# Minibinder design against ATP synthase F1, epsilon subunit

The target was the epsilon subunit of ATP synthase F1 from the canis group, or possibly one domain of it.

Target sequence: MKYLSVEFITPDAFLEVTNVLSITSYTVDGEFVILPGHEKYIIELRSGIIKLKVDTGLSLFYILNPILKVDLYNCKILANQFINACDVNAVILKKYKQDIEKILHCISDKALLKMAQMQLNFINQIVS

Starting binder: QEEEEKDEKKKKRERKRREENFDKYEKVLLEFKEDFEESLEKKGDKGKDILDKDLEKYFEKFMEYLTEQRRPKQ

Predicted structure:
Amino acid sequence: MKYLSVEFITPDAFLEVTNVLSITSYTVDGEFVILPGHEKYIIELRSGIIKLKVDTGLSLFYILNPILKVDLYNCKILANQFINACDVNAVILKKYKQDIEKILHCISDKALLKMAQMQLNFINQIVS
Amino acid sequence: QEEEEKDEKKKKRERKRREENFDKYEKVLLEFKEDFEESLEKKGDKGKDILDKDLEKYFEKFMEYLTEQRRPKQ
């Protein structure tokens, strides 16, 4: 059985997931599925859910502004933030939201303000 | 006294890890940009005009975000 190795890379964190059988992700054009041996490709994904099928089950991640690169058996996902769905905790998400709200008052650059708003919207979409 | 010293060492290690992760992220970001540009050259000018413009803005936004995150807090 052939597997993918998937790395999540953000400014604040790094995570590697091995033994991945498939990746289901989403672009503006629809669903994008990656299997082991996929030719070299780089693509911008929509913020939201990415699904990793592993031997032990299905692993779900919420990702913000991701770019994915695959080369045969290696996949790297560069993003502003990722959250493992099994780690979703109302206290943690509330802290993230509060931290972003605090810096919104200090940001004068329109581009940085837009990115902070995108992060806030991302967290609001995860909150149940 | 000893608990305060432990807290300072913990904060220093955490700051170092964050800086190392920023450096790793920046290197990967530049690698993605280079690979993306290579991919567009193979696809021709039509692909370059559309995707390069949007993705270049995306990389610029990320670099600005990294710079802001590295600024000392006031």
């Amino acid at each position: 059985m052939k597997y993918l190795s998937v790395e999540f890379i953000t400014p604040d964190a790094f995570l590697e997931v091995t033994n991945v059988l498939s990746i289901t992700s989403y672009t503006v054009d629809g669903e994008f599925v990656i299997l082991p041996g996929h030719e070299k490709y780089i693509i911008e994904l929509r913020s939201g859910i990415i699904k990793l099928k592993v031997d032990t089950g299905l692993s779900l991640f919420y990702i913000l502004n991701p770019i994915l690169k695959v080369d045969l058996y290696n996949c790297k996902i560069l993003a502003n933030q990722f959250i493992n769905a099994c780690d979703v905790n109302a206290v943690i998400l509330k802290k993230y939201k509060q931290d972003i709200e605090k810096i919104l008052h200090c940001i004068s650059d329109k581009a940085l303000l837009k990115m902070a708003q995108m992060q806030l919207n991302f967290i609001n979409q995860i909150v149940s | 006294q000893e608990e305060e010293e432990k807290d300072e060492k913990k904060k220093k290690r955490e700051r170092k890890r964050r800086e190392e992760n920023f450096d790793k992220y920046e290197k990967v970001l530049l690698e993605f940009k280079e690979d993306f540009e290579e991919s567009l050259e193979k696809k021709g000018d039509k692909g370059k005009d559309i995707l390069d413009k949007d993705l270049e803005k995306y990389f610029e936004k990320f670099m600005e975000y990294l710079t802001e995150q590295r600024r000392p807090k006031q």

Every structure here was computed, and all statements about binding are inferred from those predictions, not measured.

## Helix 1 of the binder

The first mutant, N21F/F32Q, was expected to reduce affinity. It put an aromatic ring in place of one amide and an amide in place of another ring. Neither it nor the starting design docked convincingly, so contacts offered no explanation.

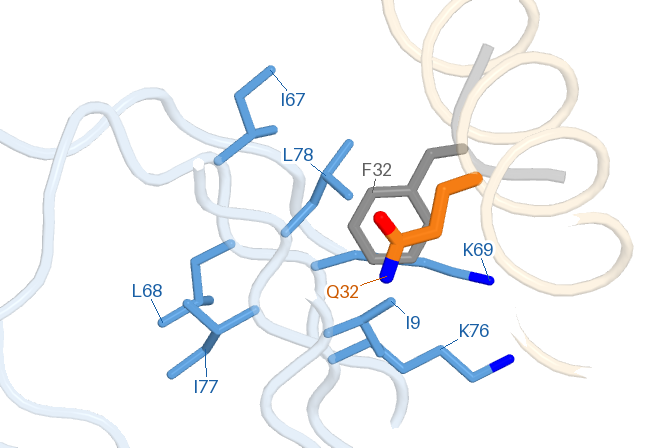
F32Q near target Ile67, Leu68, Lys69 and Leu78, with the old side chain gray, the new one orange and target residues blue. Dashes in these pictures mark polar contacts in a single prediction; the text goes by what most predictions agree on, which may be fewer bonds.

K43E left predicted affinity about where it was. After this charge reversal, binder Glu43 made no consistent contact with the target, and the starting design remained the current lead.

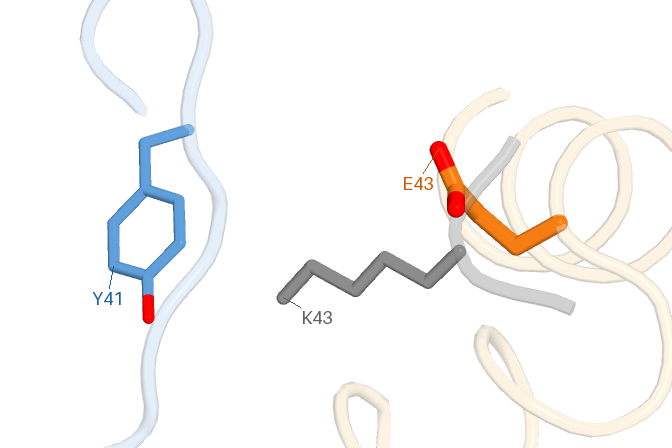
K43E with target Tyr41.

For D35G, the predicted effect was negative. Glycine removes a carboxylate and tends to loosen a helix, but with no reliable pose either explanation was conjecture.

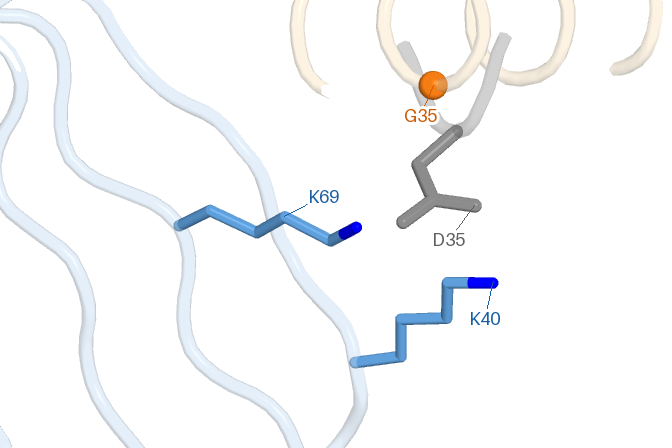
D35G with target Lys40 and Lys69.

Y25N was predicted to diminish binding. The binding mode was still unresolved, although losing a large ring may have cost packing surface.

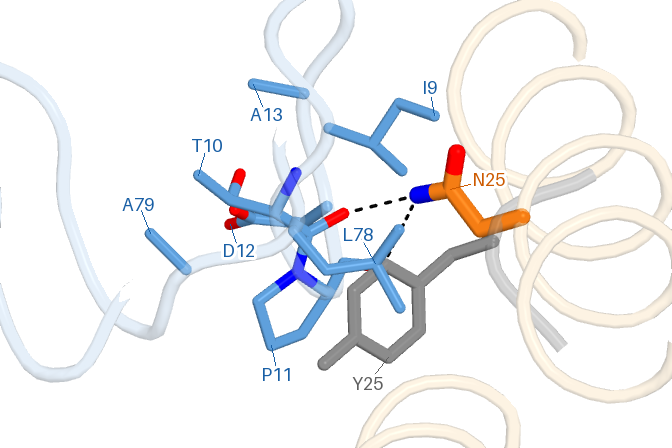
Y25N with target Ile9, Thr10, Pro11 and Leu78.

With Y25F/K43Y, predicted binding hardly moved, and no dependable pose emerged. Set beside Y25N, this tentatively suggested that the ring at binder position 25 mattered more than its hydroxyl.

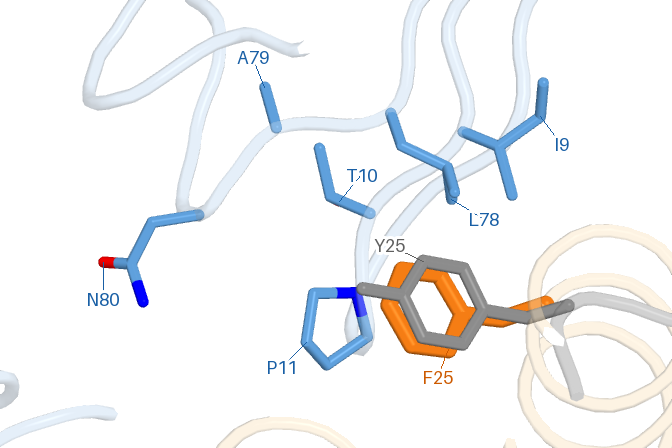
Y25F with target Ile9, Pro11, Leu78 and Asn80.

E31D had a neutral predicted effect. It kept the negative charge on a shorter side chain, and the binder's placement remained uncertain.

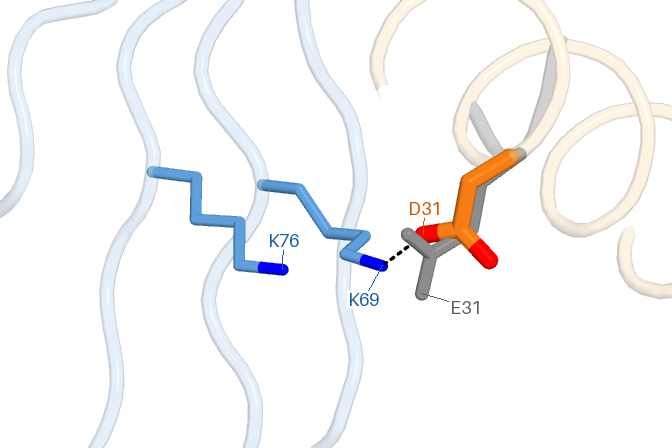
E31D with target Lys69 and Lys76.

## Helix 1 and the aromatic residues of helix 2

L29A/F62Y made little difference to predicted affinity. The model did place binder Ala29 against target Leu78 and binder Tyr62 against target Asn80, but neither replacement was carried forward.

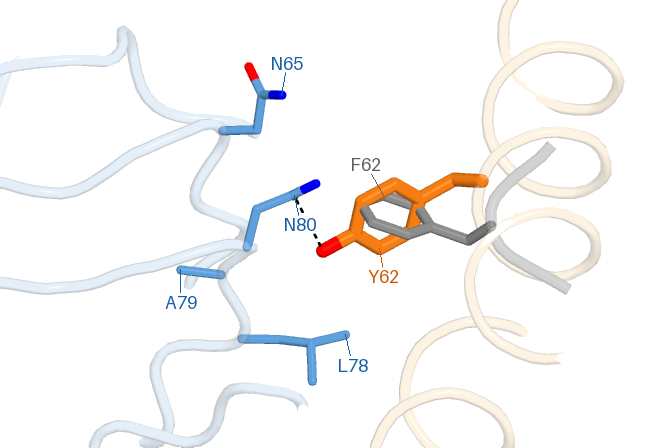
F62Y with target Asn65, Leu78, Ala79 and Asn80, the old binder laid onto the new pose.

Predicted affinity was lower for F22Y/E31T/Y65F. This mutant added one ring hydroxyl, removed another and dropped an acid. Without a trustworthy pose, the loss could not be traced to any of them.

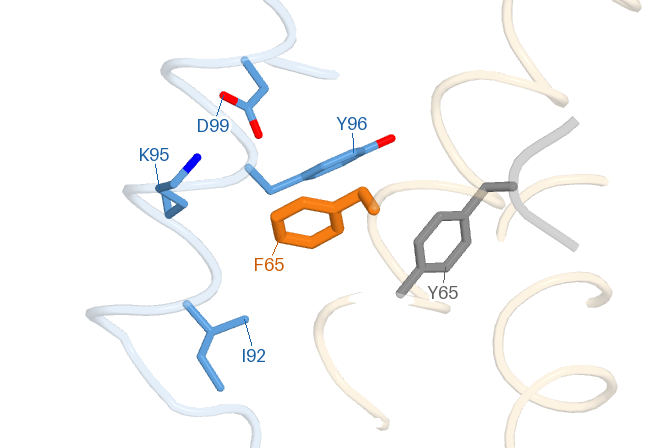
Y65F with target Ile92, Lys95, Tyr96 and Asp99, the old binder laid onto the new pose.

F22K was expected to enhance affinity. The previously unsettled binder now adopted a defined pose, with its Lys22 resting on target Pro11. A flexible, positive side chain plausibly suited this loop, which includes the target's acidic Asp12, better than a rigid ring, though no salt bridge was seen at this stage. The mutant became the current lead.

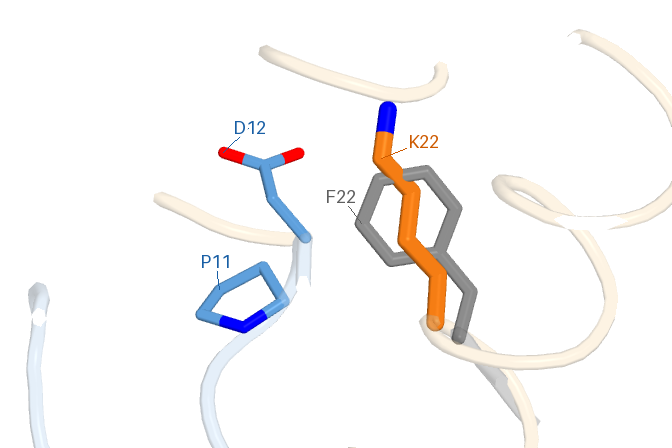
F22K with target Pro11 and Asp12.

The predicted effect of N21W/Y65F was negative. In the current lead, binder Asn21 hydrogen-bonded to the backbone of target Thr10, Pro11 and Ala13, while binder Tyr65 lay against target Leu112 and hydrogen-bonded to Gln119. The mutant no longer docked reliably. Tryptophan probably could not reproduce the amide's backbone bonds, but the simultaneous change at position 65 left the cause open.

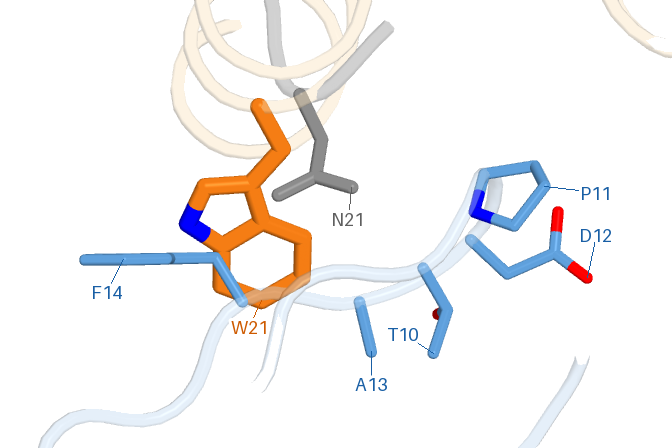
N21W with target residues Thr10 through Phe14.

## Helix 2 against the target's strands and helix

Y58L/Y65Q was predicted to bind about as well as the current lead. Binder Tyr58 had touched target Asn65 and Ile67 and hydrogen-bonded to the Asn65 backbone, whereas Leu58 packed against target Glu44 and Ile67. Binder Gln65 only grazed target Asn80 and Met115, giving up the tyrosine's contacts. Elsewhere, binder Phe62 reached target Ile67, and binder Lys61 came near the like-charged target Lys114. Gains and losses may have cancelled.

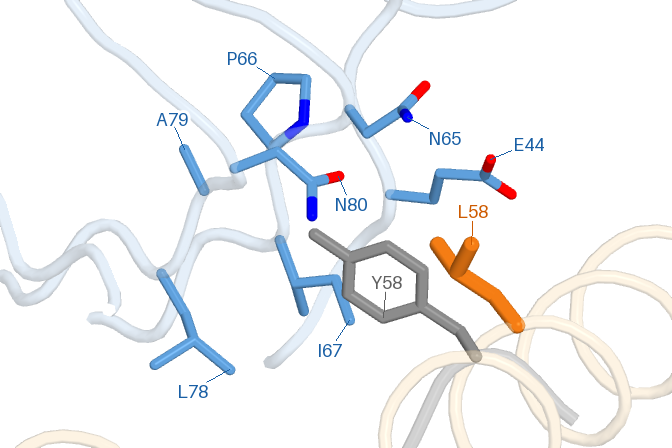
Y58L with target Glu44, Asn65 and Ile67.

No appreciable change in affinity was predicted for R18V/Y65L/E68K. Binder Val18, like the arginine, merely brushed target Pro11. Binder Leu65 covered target Ala111 and Leu112 but lost the bond to Gln119. Binder Lys68 kept the glutamate's contact with target Leu112 and added a salt bridge to Asp109. Despite that new charge pair, the current lead stayed in place.

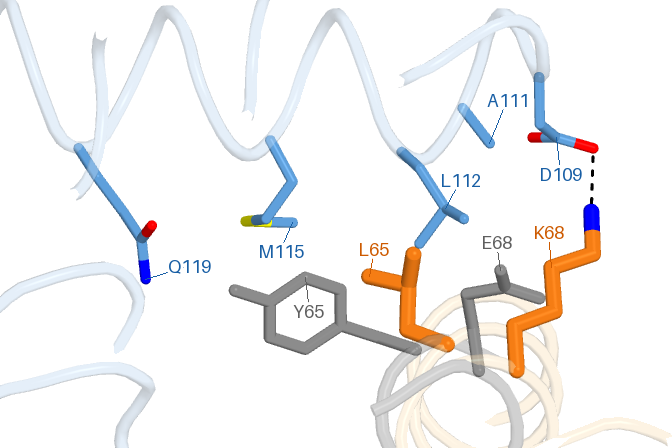
Y65L and E68K with target Asp109, Ala111, Leu112 and Gln119.

F62K/Y65Q was predicted to boost binding. Binder Phe62 had lain against target Ala79 and Asn80, and Lys62 instead hydrogen-bonded to Asn80, suggesting that this polar spot suited a long hydrogen-bond donor. Binder Gln65 kept none of the tyrosine's contacts, and binder Lys22 slipped off target Pro11, so contacts only partly explained the gain. Neither replacement was tested alone, and both entered the current lead.

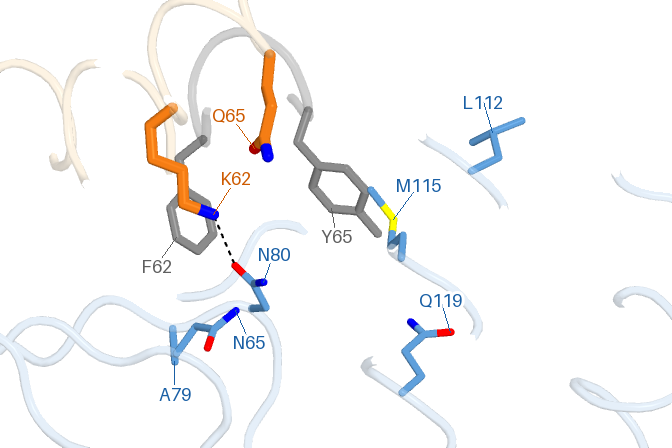
F62K and Y65Q with target Asn80, Leu112, Met115 and Gln119.

Predicted affinity was higher with Y58L/P72L, which became the current lead. Binder Leu58 kept the tyrosine's packing on target Glu44 and Ile67 but not its bond to the Asn65 backbone, which binder Lys62 now bonded instead. Binder Pro72 had made no lasting contact, whereas Leu72 met target Leu112. A residue that is both hydrophobic and helix-friendly may have helped there, though its share was not isolated. Binder Lys22 also regained target Pro11 and formed a salt bridge with Asp12, while binder Leu55 lost target Ile42, Ile43 and Glu44.

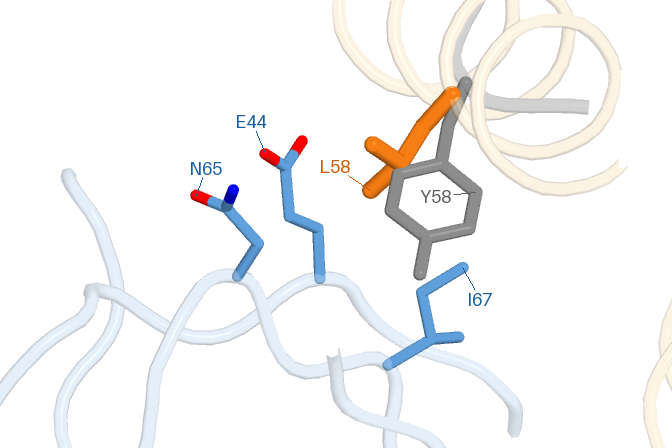
Y58L with target Glu44, Asn65 and Ile67.

D54R/L55M/E68A was expected to enhance affinity. Binder Asp54 had scarcely reached target Glu44, which shares its charge, but Arg54 packed against it and formed a salt bridge. Where binder Leu55 had touched only target Ile67, the longer Met55 also spanned Ile42, Ile43 and Glu44. At binder position 68, the contact moved from target Ala111 to Leu112, and binder Glu64 and Gln69 picked up those two residues, respectively. Complementary charge and broader packing were both plausible causes, and all three replacements joined the current lead.

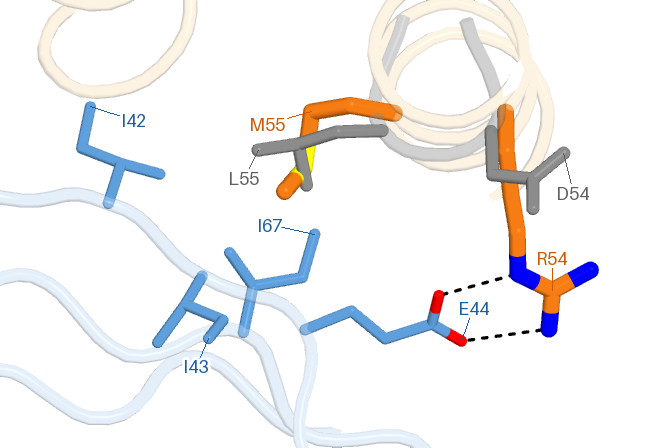
L55M and D54R with target Ile42, Ile43, Glu44 and Ile67.

## The target loop around Pro11 and neighbouring strands

R13E/N21Q/F32I left predicted binding essentially unchanged and was not kept. Binder position 13 stayed clear of the target. Binder Gln21 bonded to the backbone of target Thr10 and Ala13, where the asparagine had used Thr10 and Pro11, so either amide seemed workable. Binder Phe32 had covered target Ile67, Leu68, Lys69, Lys76 and Leu78, while Ile32 reached only Ile42 and Lys69. Binder Val28 lost target Ile9, but binder Phe36 gained target Ile42, perhaps compensating.

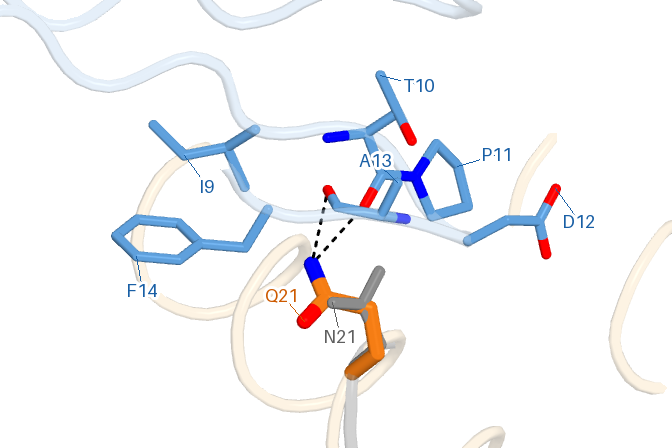
N21Q with target Thr10, Pro11, Asp12 and Ala13.

K22Y/K24I/K62Q was predicted to diminish binding. Binder Tyr22 still touched target Pro11 but lacked the lysine's salt bridge to Asp12. Binder Lys24 had rested on target Phe14, whereas Ile24 just skimmed Ile9. Binder Gln62 lost the lysine's bonds to target Asn65 and Asn80 and its packing on Ile67. Binder Asn21 also traded its backbone bonds to target Thr10 and Pro11 for one to Asp12. The lost polar contacts probably mattered, but no single lysine could be held responsible.

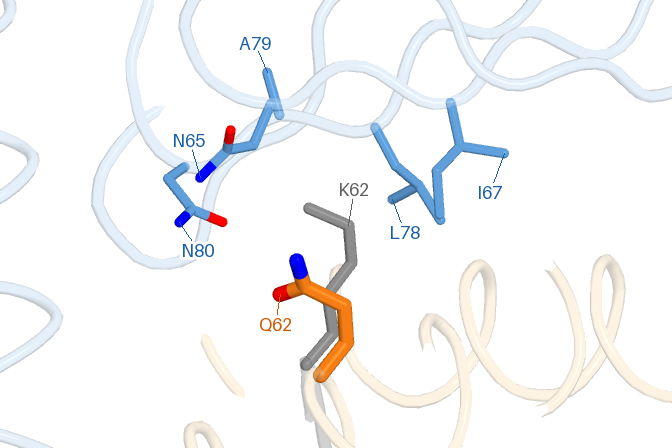
K62Q with target Asn65, Ile67 and Asn80.

## The whole interface

The best design carried F22K/D54R/L55M/Y58L/F62K/Y65Q/E68A/P72L. Its predicted affinity was far higher than that of the start, and its interface was modelled with confidence.

Final binder: QEEEEKDEKKKKRERKRREENKDKYEKVLLEFKEDFEESLEKKGDKGKDILDKRMEKLFEKKMEQLTAQRRLKQ

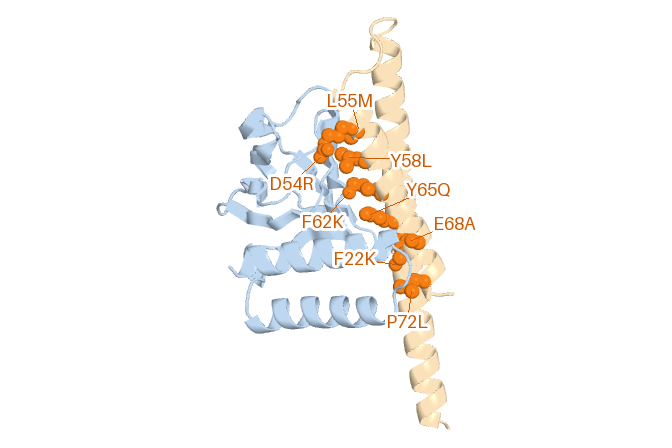
The final complex, with the target pale blue, the binder pale orange and side chains that differ from the start as orange spheres.

At the target's Thr10 to Ala13 segment, the predictions favored an amide at binder position 21 to bond with the backbone, and lysine at 22 to meet Pro11 and Asp12. F22K was the only single replacement predicted to improve binding, so support for the other changes came from combinations.

Across the target's strands, the predictions favored hydrophobic cover with matched charges around it. Binder Tyr25, Val28, Leu29 and Phe32 gathered on target Leu78, with an aromatic ring apparently preferred at 25 and isoleucine tolerated at 32. Binder Met55 and Phe59 covered target Ile67, and binder Leu58 lay against target Glu44. Acids at binder positions 31 and 35 paired with target Lys76, Lys40 and Lys69, while binder Arg54 paired with target Glu44. A long donor, binder Lys62, linked target Asn80 and the Asn65 backbone.

On the target's helix, the favored design set nonpolar binder Ala68 and Leu72 against Leu112, and binder Gln65 and Gln69 against Met115. Binder Lys61 remained close to target Lys114, a possible repulsion that was never tested.

The predictions argued against asparagine at binder position 25, glycine at 35 and aromatic rings at 22. Less directly, they disfavored rings at 21 and the joint removal of the binder's lysines at 22, 24 and 62.